The surface this nanobody covers on DicA, a transcriptional repressor from Pasteurellaceae, is made of the end of one helix, the short loop and helix that follow, and the tip of another helix folded alongside. It mixes hydrophobic side chains with polar and charged ones.

The target sequence: MSKLSVTETDRFIGKRIQQKRKELGFSAAELSEQIGIAQQQLSRYERGENKINVAHLVGIATALNTEIGWFFIDCISDQKTNNKRKFIPVAEDSIRDRLYTHLDRLSADKKRGLLVFLETIL

The starting nanobody: QVQLVESGGGLVQAGGSLRLSCAASGSLSSFARLGWYRQAPGKERELVAAIIVGNDNPYYADSVKGRFTISRDNAKNTVYLQMNSLKPEDTAVYYCAAFDGSSQEKYWGQGTQVTVSS

Backbone model:
């Protein structure tokens, strides 16, 4: 028995990794080398056999020049029927605290990217 | 069918520079990815530098970062590899590659020899 079981989410993300990799003409060896992981580890991610490390997914998204959200599309779209509403904290202070927590965890480069995005939608 | 033709290879002394060119028979903007590979004798072909079309941030292998620059000229349908501070370890046949995302075809040039003498 594996120590950690994969989820449907890992399988959906893995399929999208492989799809984008092939669309851009990367071999598994090329992508794995570029992001600094073993080729077998990338292959297991793509087949949904391992839980996907978030730092590796960020590296994959960067290497494939693809917004990270693209890899989650089937997870979000394929959620239960009638999932038009998402949980949003009731209090504005709770929302602000959650946003600041995420900001504290971002690298400088990612903070800069988020800032550009926020300025685009305002 | 797209044809890729490399030029600019040759013999150069260590520390020197070369600029490789890769002329394409079709528009470069129709490809998803463009790159330069190299293969030294007895070794596997390796990626040296690549551009994903629509992204201004090229990829470089660690062994060439800071010394090589990939660029393109869409008006001339040409991909370039500027190679500076060349080392004997850079000796290889250099190949231009282009990948068509819609057909998933990968096109290769014939290769151009680069030899760096010490």
């Amino acid at each position: 028995m594996s120590k950690l079981s994969v989820t449907e989410t890992d399988r959906f993300i893995g399929k999208r990794i492989q799809q984008k990799r092939k669309e851009l003409g990367f071999s598994a060896a090329e992508l794995s080398e570029q992001i600094g992981i073993a080729q077998q580890q990338l292959s297991r991610y793509e087949r949904g056999e391992n839980k996907i490390n978030v730092a590796h997914l960020v590296g994959i998204a960067t290497a494939l020049n693809t917004e990270i959200g693209w890899f989650f599309i089937d997870c979000i779209s394929d959620q239960k029927t009638n999932n038009k509403r998402k949980f949003i904290p009731v209090a504005e202070d709770s929302i602000r605290d959650r946003l600041y927590t995420h900001l504290d965890r971002l690298s400088a480069d990612k903070k800069r990217g988020l800032l550009v995005f926020l300025e685009t939608i305002l | 069918q797209v044809q890729l033709v490399e030029s600019g290879g040759g013999l150069v002394q260590a520390g020197g520079s070369l600029r490789l060119s890769c002329a394409a028979s079709g528009s470069l903007s129709s490809f998803a990815r463009l790159g330069w590979y190299r293969q030294a004798p007895g070794k596997e072909r390796e990626l040296v530098a690549a551009i994903i079309v629509g992204n201004d941030n090229p990829y470089y292998a660690d062994s060439v970062k800071g010394r090589f620059t990939i660029s393109r000229d869409n008006a001339k349908n040409t991909v370039y590899l500027q190679m500076n501070s060349l080392k004997p370890e850079d000796t290889a046949v250099y190949y231009c590659a282009a990948f068509d995302g819609s057909s998933q075809e990968k096109y290769w040039g014939q290769g151009t020899q680069v030899t760096v003498s010490s």

All structures and binding effects here are predictions, made by evaluating computer-generated interfaces, and none is measured. Numbering runs sequentially along each chain, without an antibody scheme. Every edit is to the binder and is made on the running best, initially the starting nanobody.

We begin with p.Ile52Val + p.Tyr59Glu, both in CDR2. Ile52 rests against the target's Leu24, Phe26, Leu64 and Asn65, while Tyr59 leans on its Gln34. When these edits are applied, contact with the target should weaken sharply. No reliable pose emerges, so there are no new contacts to read. Valine may be too short for the hydrophobic patch, and glutamate brings negative charge toward an already acidic helix.

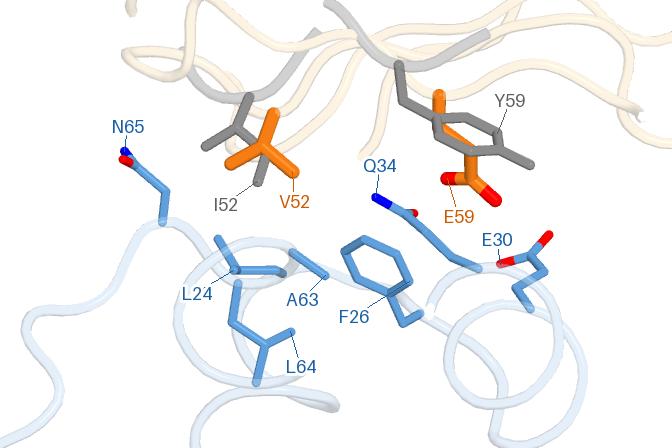
p.Ile52Val + p.Tyr59Glu near the target's Leu24, Phe26, Gln34 and Leu64, with old side chains gray, new ones orange and target residues blue. In every panel, a dashed line is a polar contact in that particular model; the text goes by what most predictions agree on, which may be fewer bonds.

The next design is p.Ile52Thr + p.Phe99Gly. Alongside Ile52, it changes the CDR3 ring that lies across the target from Lys22 to Gly25. Under these edits, the modelled interface becomes much weaker, and the binder's placement is uncertain. Threonine is smaller and more polar than isoleucine, and glycine has no side chain, so both plausibly give up hydrophobic packing.

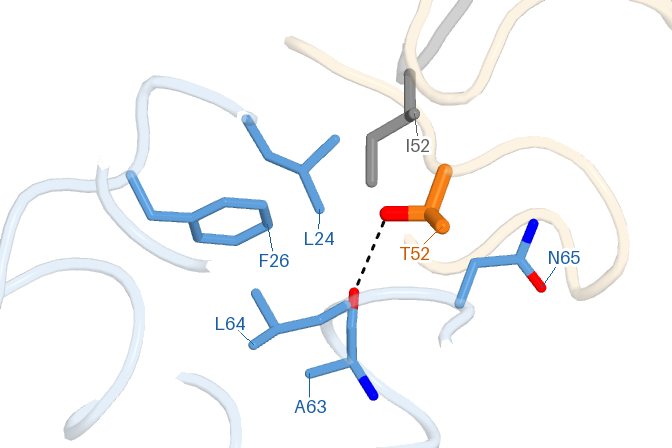
p.Ile52Thr beside the target's Leu24, Phe26 and Leu64.

In p.Ala32Pro + p.Tyr59Arg, the residues replaced are a CDR1 alanine touching the target's Leu24 and the tyrosine on its Gln34. This binder is predicted to bind more weakly than the running best, without a dependable pose. Proline could strain the loop, or flexible arginine could be a poor substitute for a flat ring.

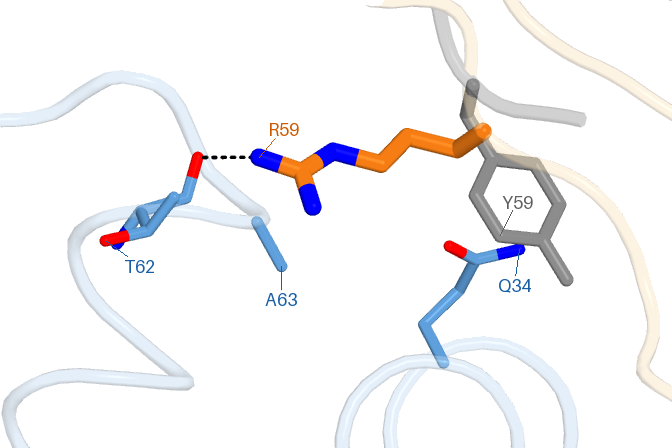
p.Tyr59Arg with the target's Gln34, Thr62 and Ala63.

With p.Ile52Gln + p.Gln104Leu, the isoleucine on the hydrophobic patch turns polar, and a CDR3 glutamine that grazes the target's Lys22 turns nonpolar. The computed outcome, against the running best, is a loss. The pose is unresolved, but an amide among leucines and a phenylalanine would likely struggle to find hydrogen-bond partners.

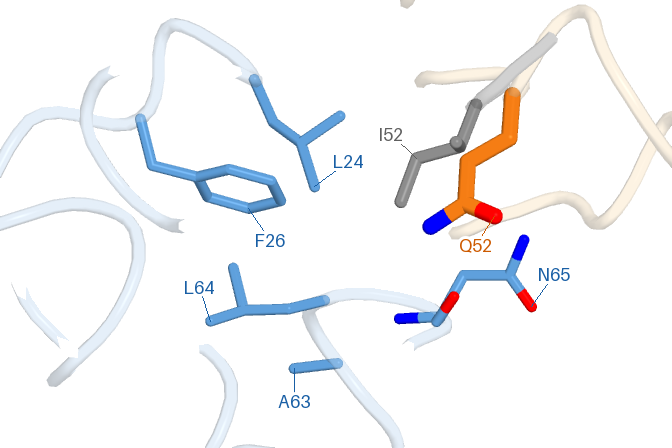
p.Ile52Gln, laid onto the earlier pose, near the target's Leu24, Phe26 and Leu64.

Next comes p.Ala32Gly + p.Tyr59Phe + p.Phe99Tyr. Ala32 loses the methyl that meets the target's Leu24, the ring on its Gln34 loses a hydroxyl, and the ring along its Lys22 to Gly25 gains one. The combination is predicted to be detrimental to binding, and it yields no trustworthy pose. Even modest changes seem to matter here, though we cannot say which is responsible.

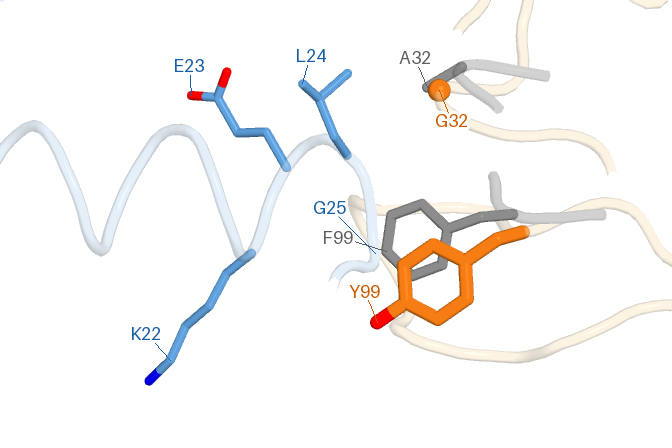
p.Phe99Tyr + p.Ala32Gly along the target's Lys22, Glu23, Leu24 and Gly25.

The design p.Pro58Leu + p.Gly101Ser changes the periphery: Pro58 in CDR2 has no consistent target contact, and Gly101 in CDR3 only brushes the target's Glu23. With these edits, contact with the target should weaken. The binder finds no settled position, and the old contacts do not explain why. Proline and glycine both influence backbone shape, so the loops themselves may be affected.

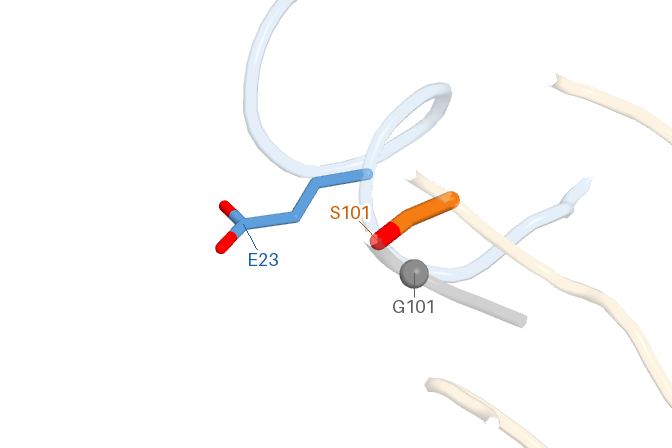
p.Gly101Ser near the target's Glu23.

Now consider p.Arg33Gln + p.Asn55Thr + p.Lys106Arg, one edit in each CDR. Arg33 forms a salt bridge with the target's Glu30, hydrogen-bonds to its Gly25 backbone and touches its Phe26. Asn55 hydrogen-bonds to and rests on the target's Asn65, and Lys106 only skims its Gly25 and Glu30. Under these edits, the predicted interface becomes much stronger, and this design is the new running best.

The pose shifts. Gln33 gives up the salt bridge but hydrogen-bonds to the backbone of both Leu24 and Gly25 on the target, still touching Phe26. Arg106 also bonds to that Gly25 backbone, and Thr55 keeps the contacts with Asn65. Elsewhere, the binder's Leu47 and Ala50 settle onto the target's Phe26, and the backbone of its Asp62 bonds to the target's Glu33, while its Tyr37 loses a hydrogen bond to Glu30. Gripping the target's backbone and enclosing Phe26 apparently outweigh the lost Glu30 bonds, although no single edit can take the credit.

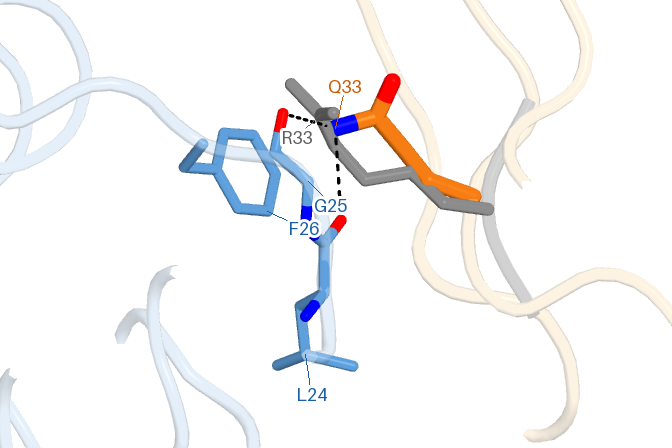
p.Arg33Gln at the target's Leu24, Gly25 and Phe26, with the old binder laid onto the new pose.

On that background comes p.Thr55Asn + p.Asn57His. Thr55 bonds to and touches the target's Asn65, while Asn57, also in CDR2, barely reaches its Thr62 and Ala63. This binder is predicted to bind more strongly than the running best, and takes its place. The restored Asn55 retains the hydrogen bond but not the packing. His57 bonds to the target's Thr62 backbone and lies against Thr62 and Asn65. An imidazole can offer a polar nitrogen and a flat face at once, which probably suits this helix tip.

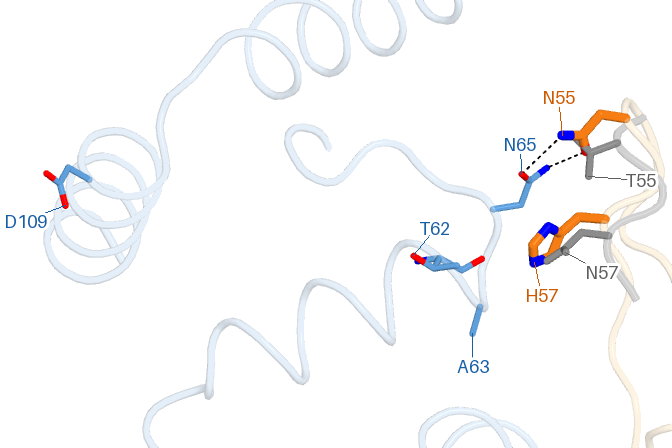
p.Asn57His + p.Thr55Asn beside the target's Thr62, Ala63 and Asn65.

The design p.Ala32Leu + p.Asn55Arg + p.Tyr59Ile replaces the alanine on the target's Leu24, the asparagine bonded to its Asn65, and the tyrosine that now spans its Phe26, Glu30 and Gln34. The computed binding outcome is a heavy loss, with no credible pose. Leucine and arginine may crowd sites that held smaller residues, and isoleucine is unlikely to cover what the ring did.

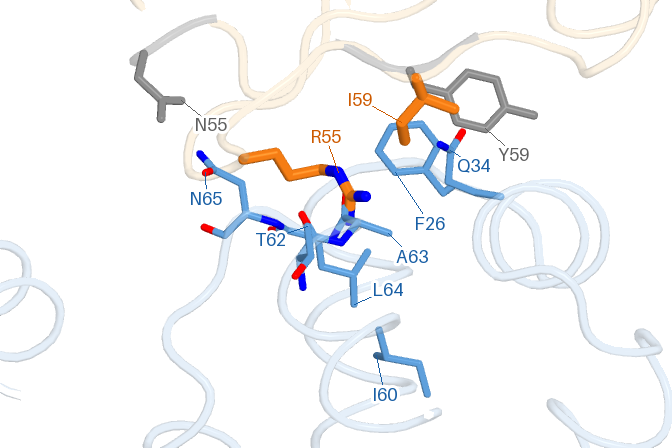
p.Tyr59Ile + p.Asn55Arg, laid onto the earlier pose, near the target's Phe26, Gln34 and Asn65.

In p.Tyr59His + p.Phe99Glu, both edits replace rings: Tyr59 over the target's Phe26, Glu30 and Gln34, and Phe99, now on its Leu24 and Gly25. The pair is predicted to be highly detrimental to binding. Placement is uncertain, but histidine offers less surface than tyrosine, and a carboxylate would probably sit badly against leucine and backbone carbonyls.

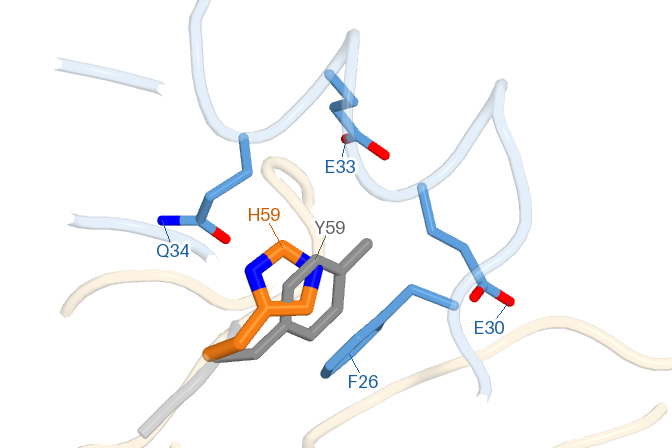
p.Tyr59His, laid onto the earlier pose, with the target's Phe26, Glu30, Glu33 and Gln34.

Then there is p.Ala32Ser + p.His57Asn, changing the methyl against the target's Leu24 and the ring against its Thr62 and Asn65. When these edits are applied, contact with the target should weaken. Ser32 still touches Leu24 and adds a hydrogen bond to the target's Glu23 backbone. Asn57 keeps the bond to Thr62 but loses the packing. This suggests that histidine's face matters as well as its hydrogen bond, though serine may carry its own cost.

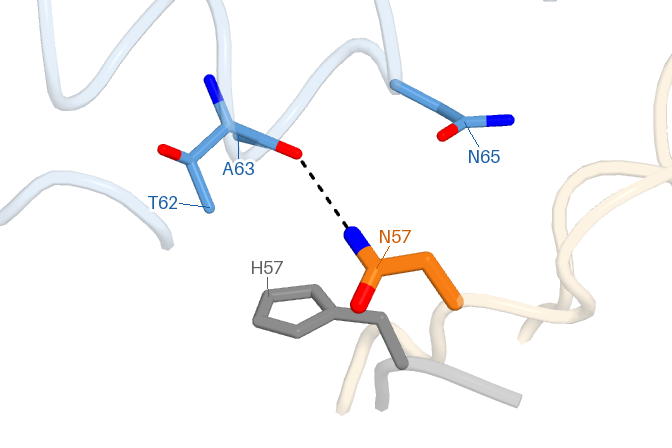
p.His57Asn beside the target's Thr62, Ala63 and Asn65.

The design p.Ile52Arg + p.Phe99Leu alters two residues that share the target's Leu24, with Ile52 also reaching its Phe26, Leu64 and Asn65. Under these edits, the modelled interface becomes far weaker and has no clear pose. Arginine would push a long, charged chain into a greasy patch, and leucine may not reproduce phenylalanine's flat contact.

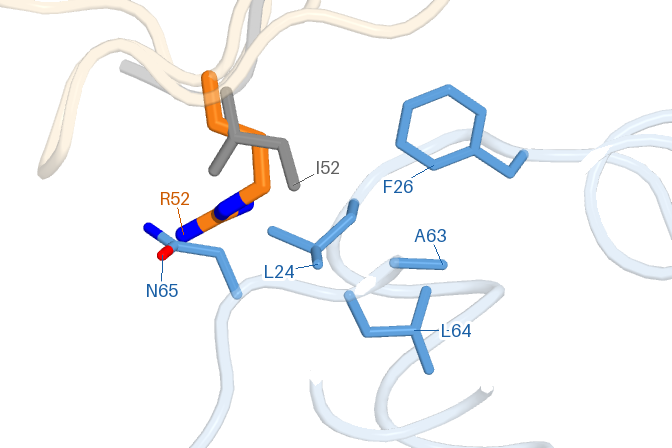
p.Ile52Arg, laid onto the earlier pose, near the target's Leu24, Phe26 and Leu64.

With p.Gln33Asp + p.His57Asn, the edits fall on residues bonded to the target's backbone, Gln33 at Leu24 and Gly25, and His57 at Thr62. This binder is predicted to bind much more weakly than the running best, and cannot be placed with confidence. The drop exceeds that of the other design carrying p.His57Asn, which casts suspicion on aspartate: it is shorter than glutamine and cannot donate hydrogen bonds to carbonyls.

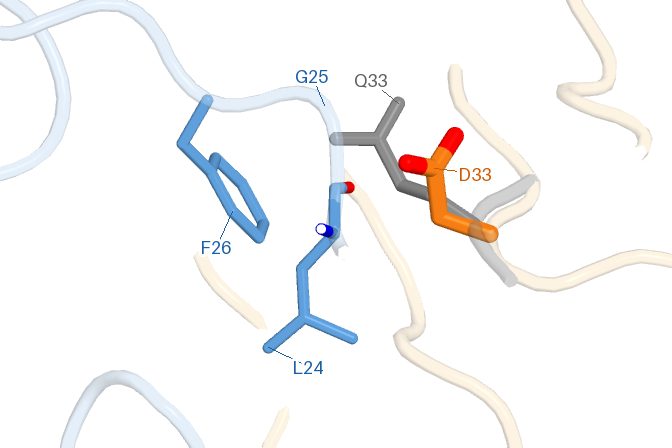
p.Gln33Asp, laid onto the earlier pose, at the target's Leu24, Gly25 and Phe26.

Next, p.Ala50Leu + p.Ile52Val enlarges one CDR2 residue touching the target's Phe26 and shrinks another, which also meets its Leu24 and Leu64. The predicted outcome is a large loss, with the pose again in doubt. Hydrophobic bulk may not be transferable between these sites: leucine could crowd Phe26 while valine leaves a gap.

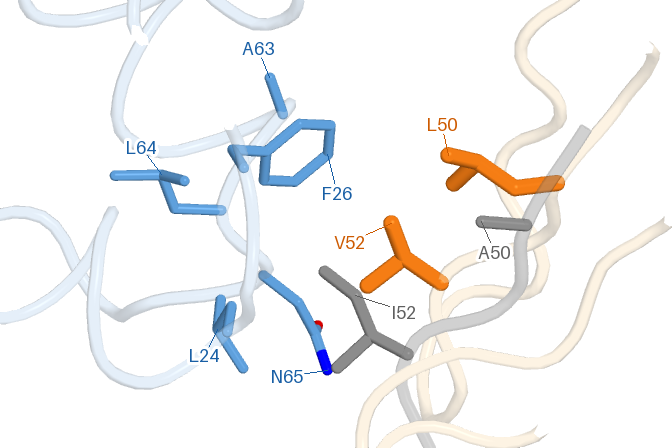
p.Ile52Val + p.Ala50Leu around the target's Leu24, Phe26 and Leu64.

The design p.Gln33Asp + p.Ile52Asn + p.Phe99Tyr changes the glutamine bonded to the target's Leu24 and Gly25 backbone, along with the isoleucine and phenylalanine that flank that leucine. It is predicted to be very detrimental to binding, and no convincing pose appears. Each edit adds polarity or charge around Leu24, likely making this patch costlier to bury.

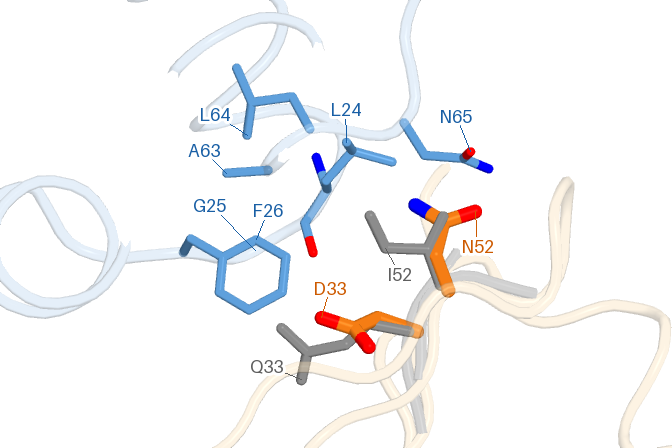
p.Ile52Asn + p.Gln33Asp, laid onto the earlier pose, near the target's Leu24, Gly25, Phe26 and Leu64.

In p.Ala50Met + p.Arg106Leu, Ala50 starts against the target's Phe26 and Arg106 is bonded to its Gly25 backbone. With these edits, contact with the target should weaken greatly. There is no firm pose to inspect, but methionine may overfill the alanine's space, and leucine's side chain cannot make arginine's hydrogen bond.

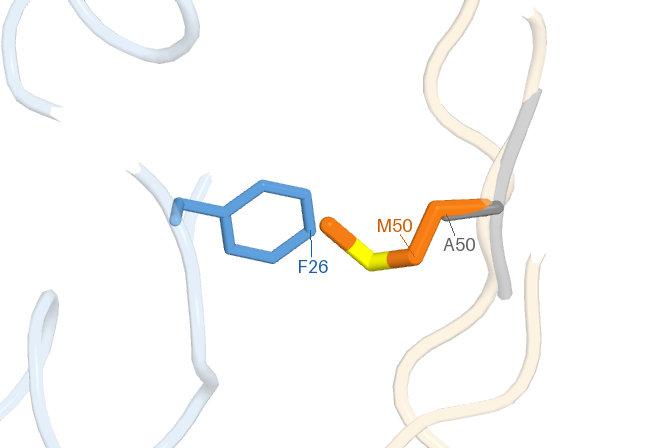
p.Ala50Met next to the target's Phe26.

The best design overall is therefore p.Arg33Gln + p.Asn57His + p.Lys106Arg, with position 55 back at asparagine. It is predicted to bind far better than the start, and its modelled interface is a confident one.

Its sequence: QVQLVESGGGLVQAGGSLRLSCAASGSLSSFAQLGWYRQAPGKERELVAAIIVGNDHPYYADSVKGRFTISRDNAKNTVYLQMNSLKPEDTAVYYCAAFDGSSQERYWGQGTQVTVSS

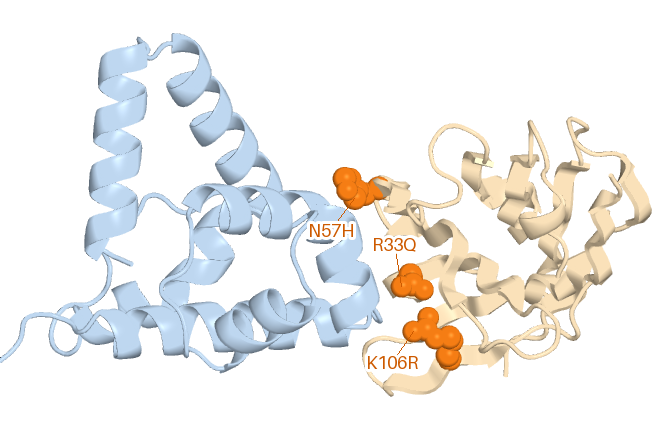
The final complex, with the target pale blue, the binder pale orange and side chains that differ from the start as orange spheres.

What the predictions favor on this target is a close hydrophobic fit around its Leu24, Phe26 and Leu64. The binder supplies it with Ile52 in the middle, Phe99 and Ala32 on Leu24, and Leu47, Ala50 and Tyr59 on Phe26. They also favor hydrogen-bond donors facing the target's backbone: Gln33 and Arg106 at the Leu24–Gly25 turn, Gln104 at Lys22, and His57, with its added packing, at Thr62. Position 55 reaches the target's Asn65 with either asparagine or threonine. A salt bridge to the target's Glu30 appears dispensable, and the binder's Asp62 is tolerated despite its like charge near Glu33.

The predictions argue against smaller, polar or charged replacements for the binder's Ile52, extra bulk at 50, aspartate at 33, and departures from Ala32, Tyr59 and Phe99. Because edits always came in combination, these warnings are inferences, best supported at position 52, where varied substitutions with varied partners all fared worse.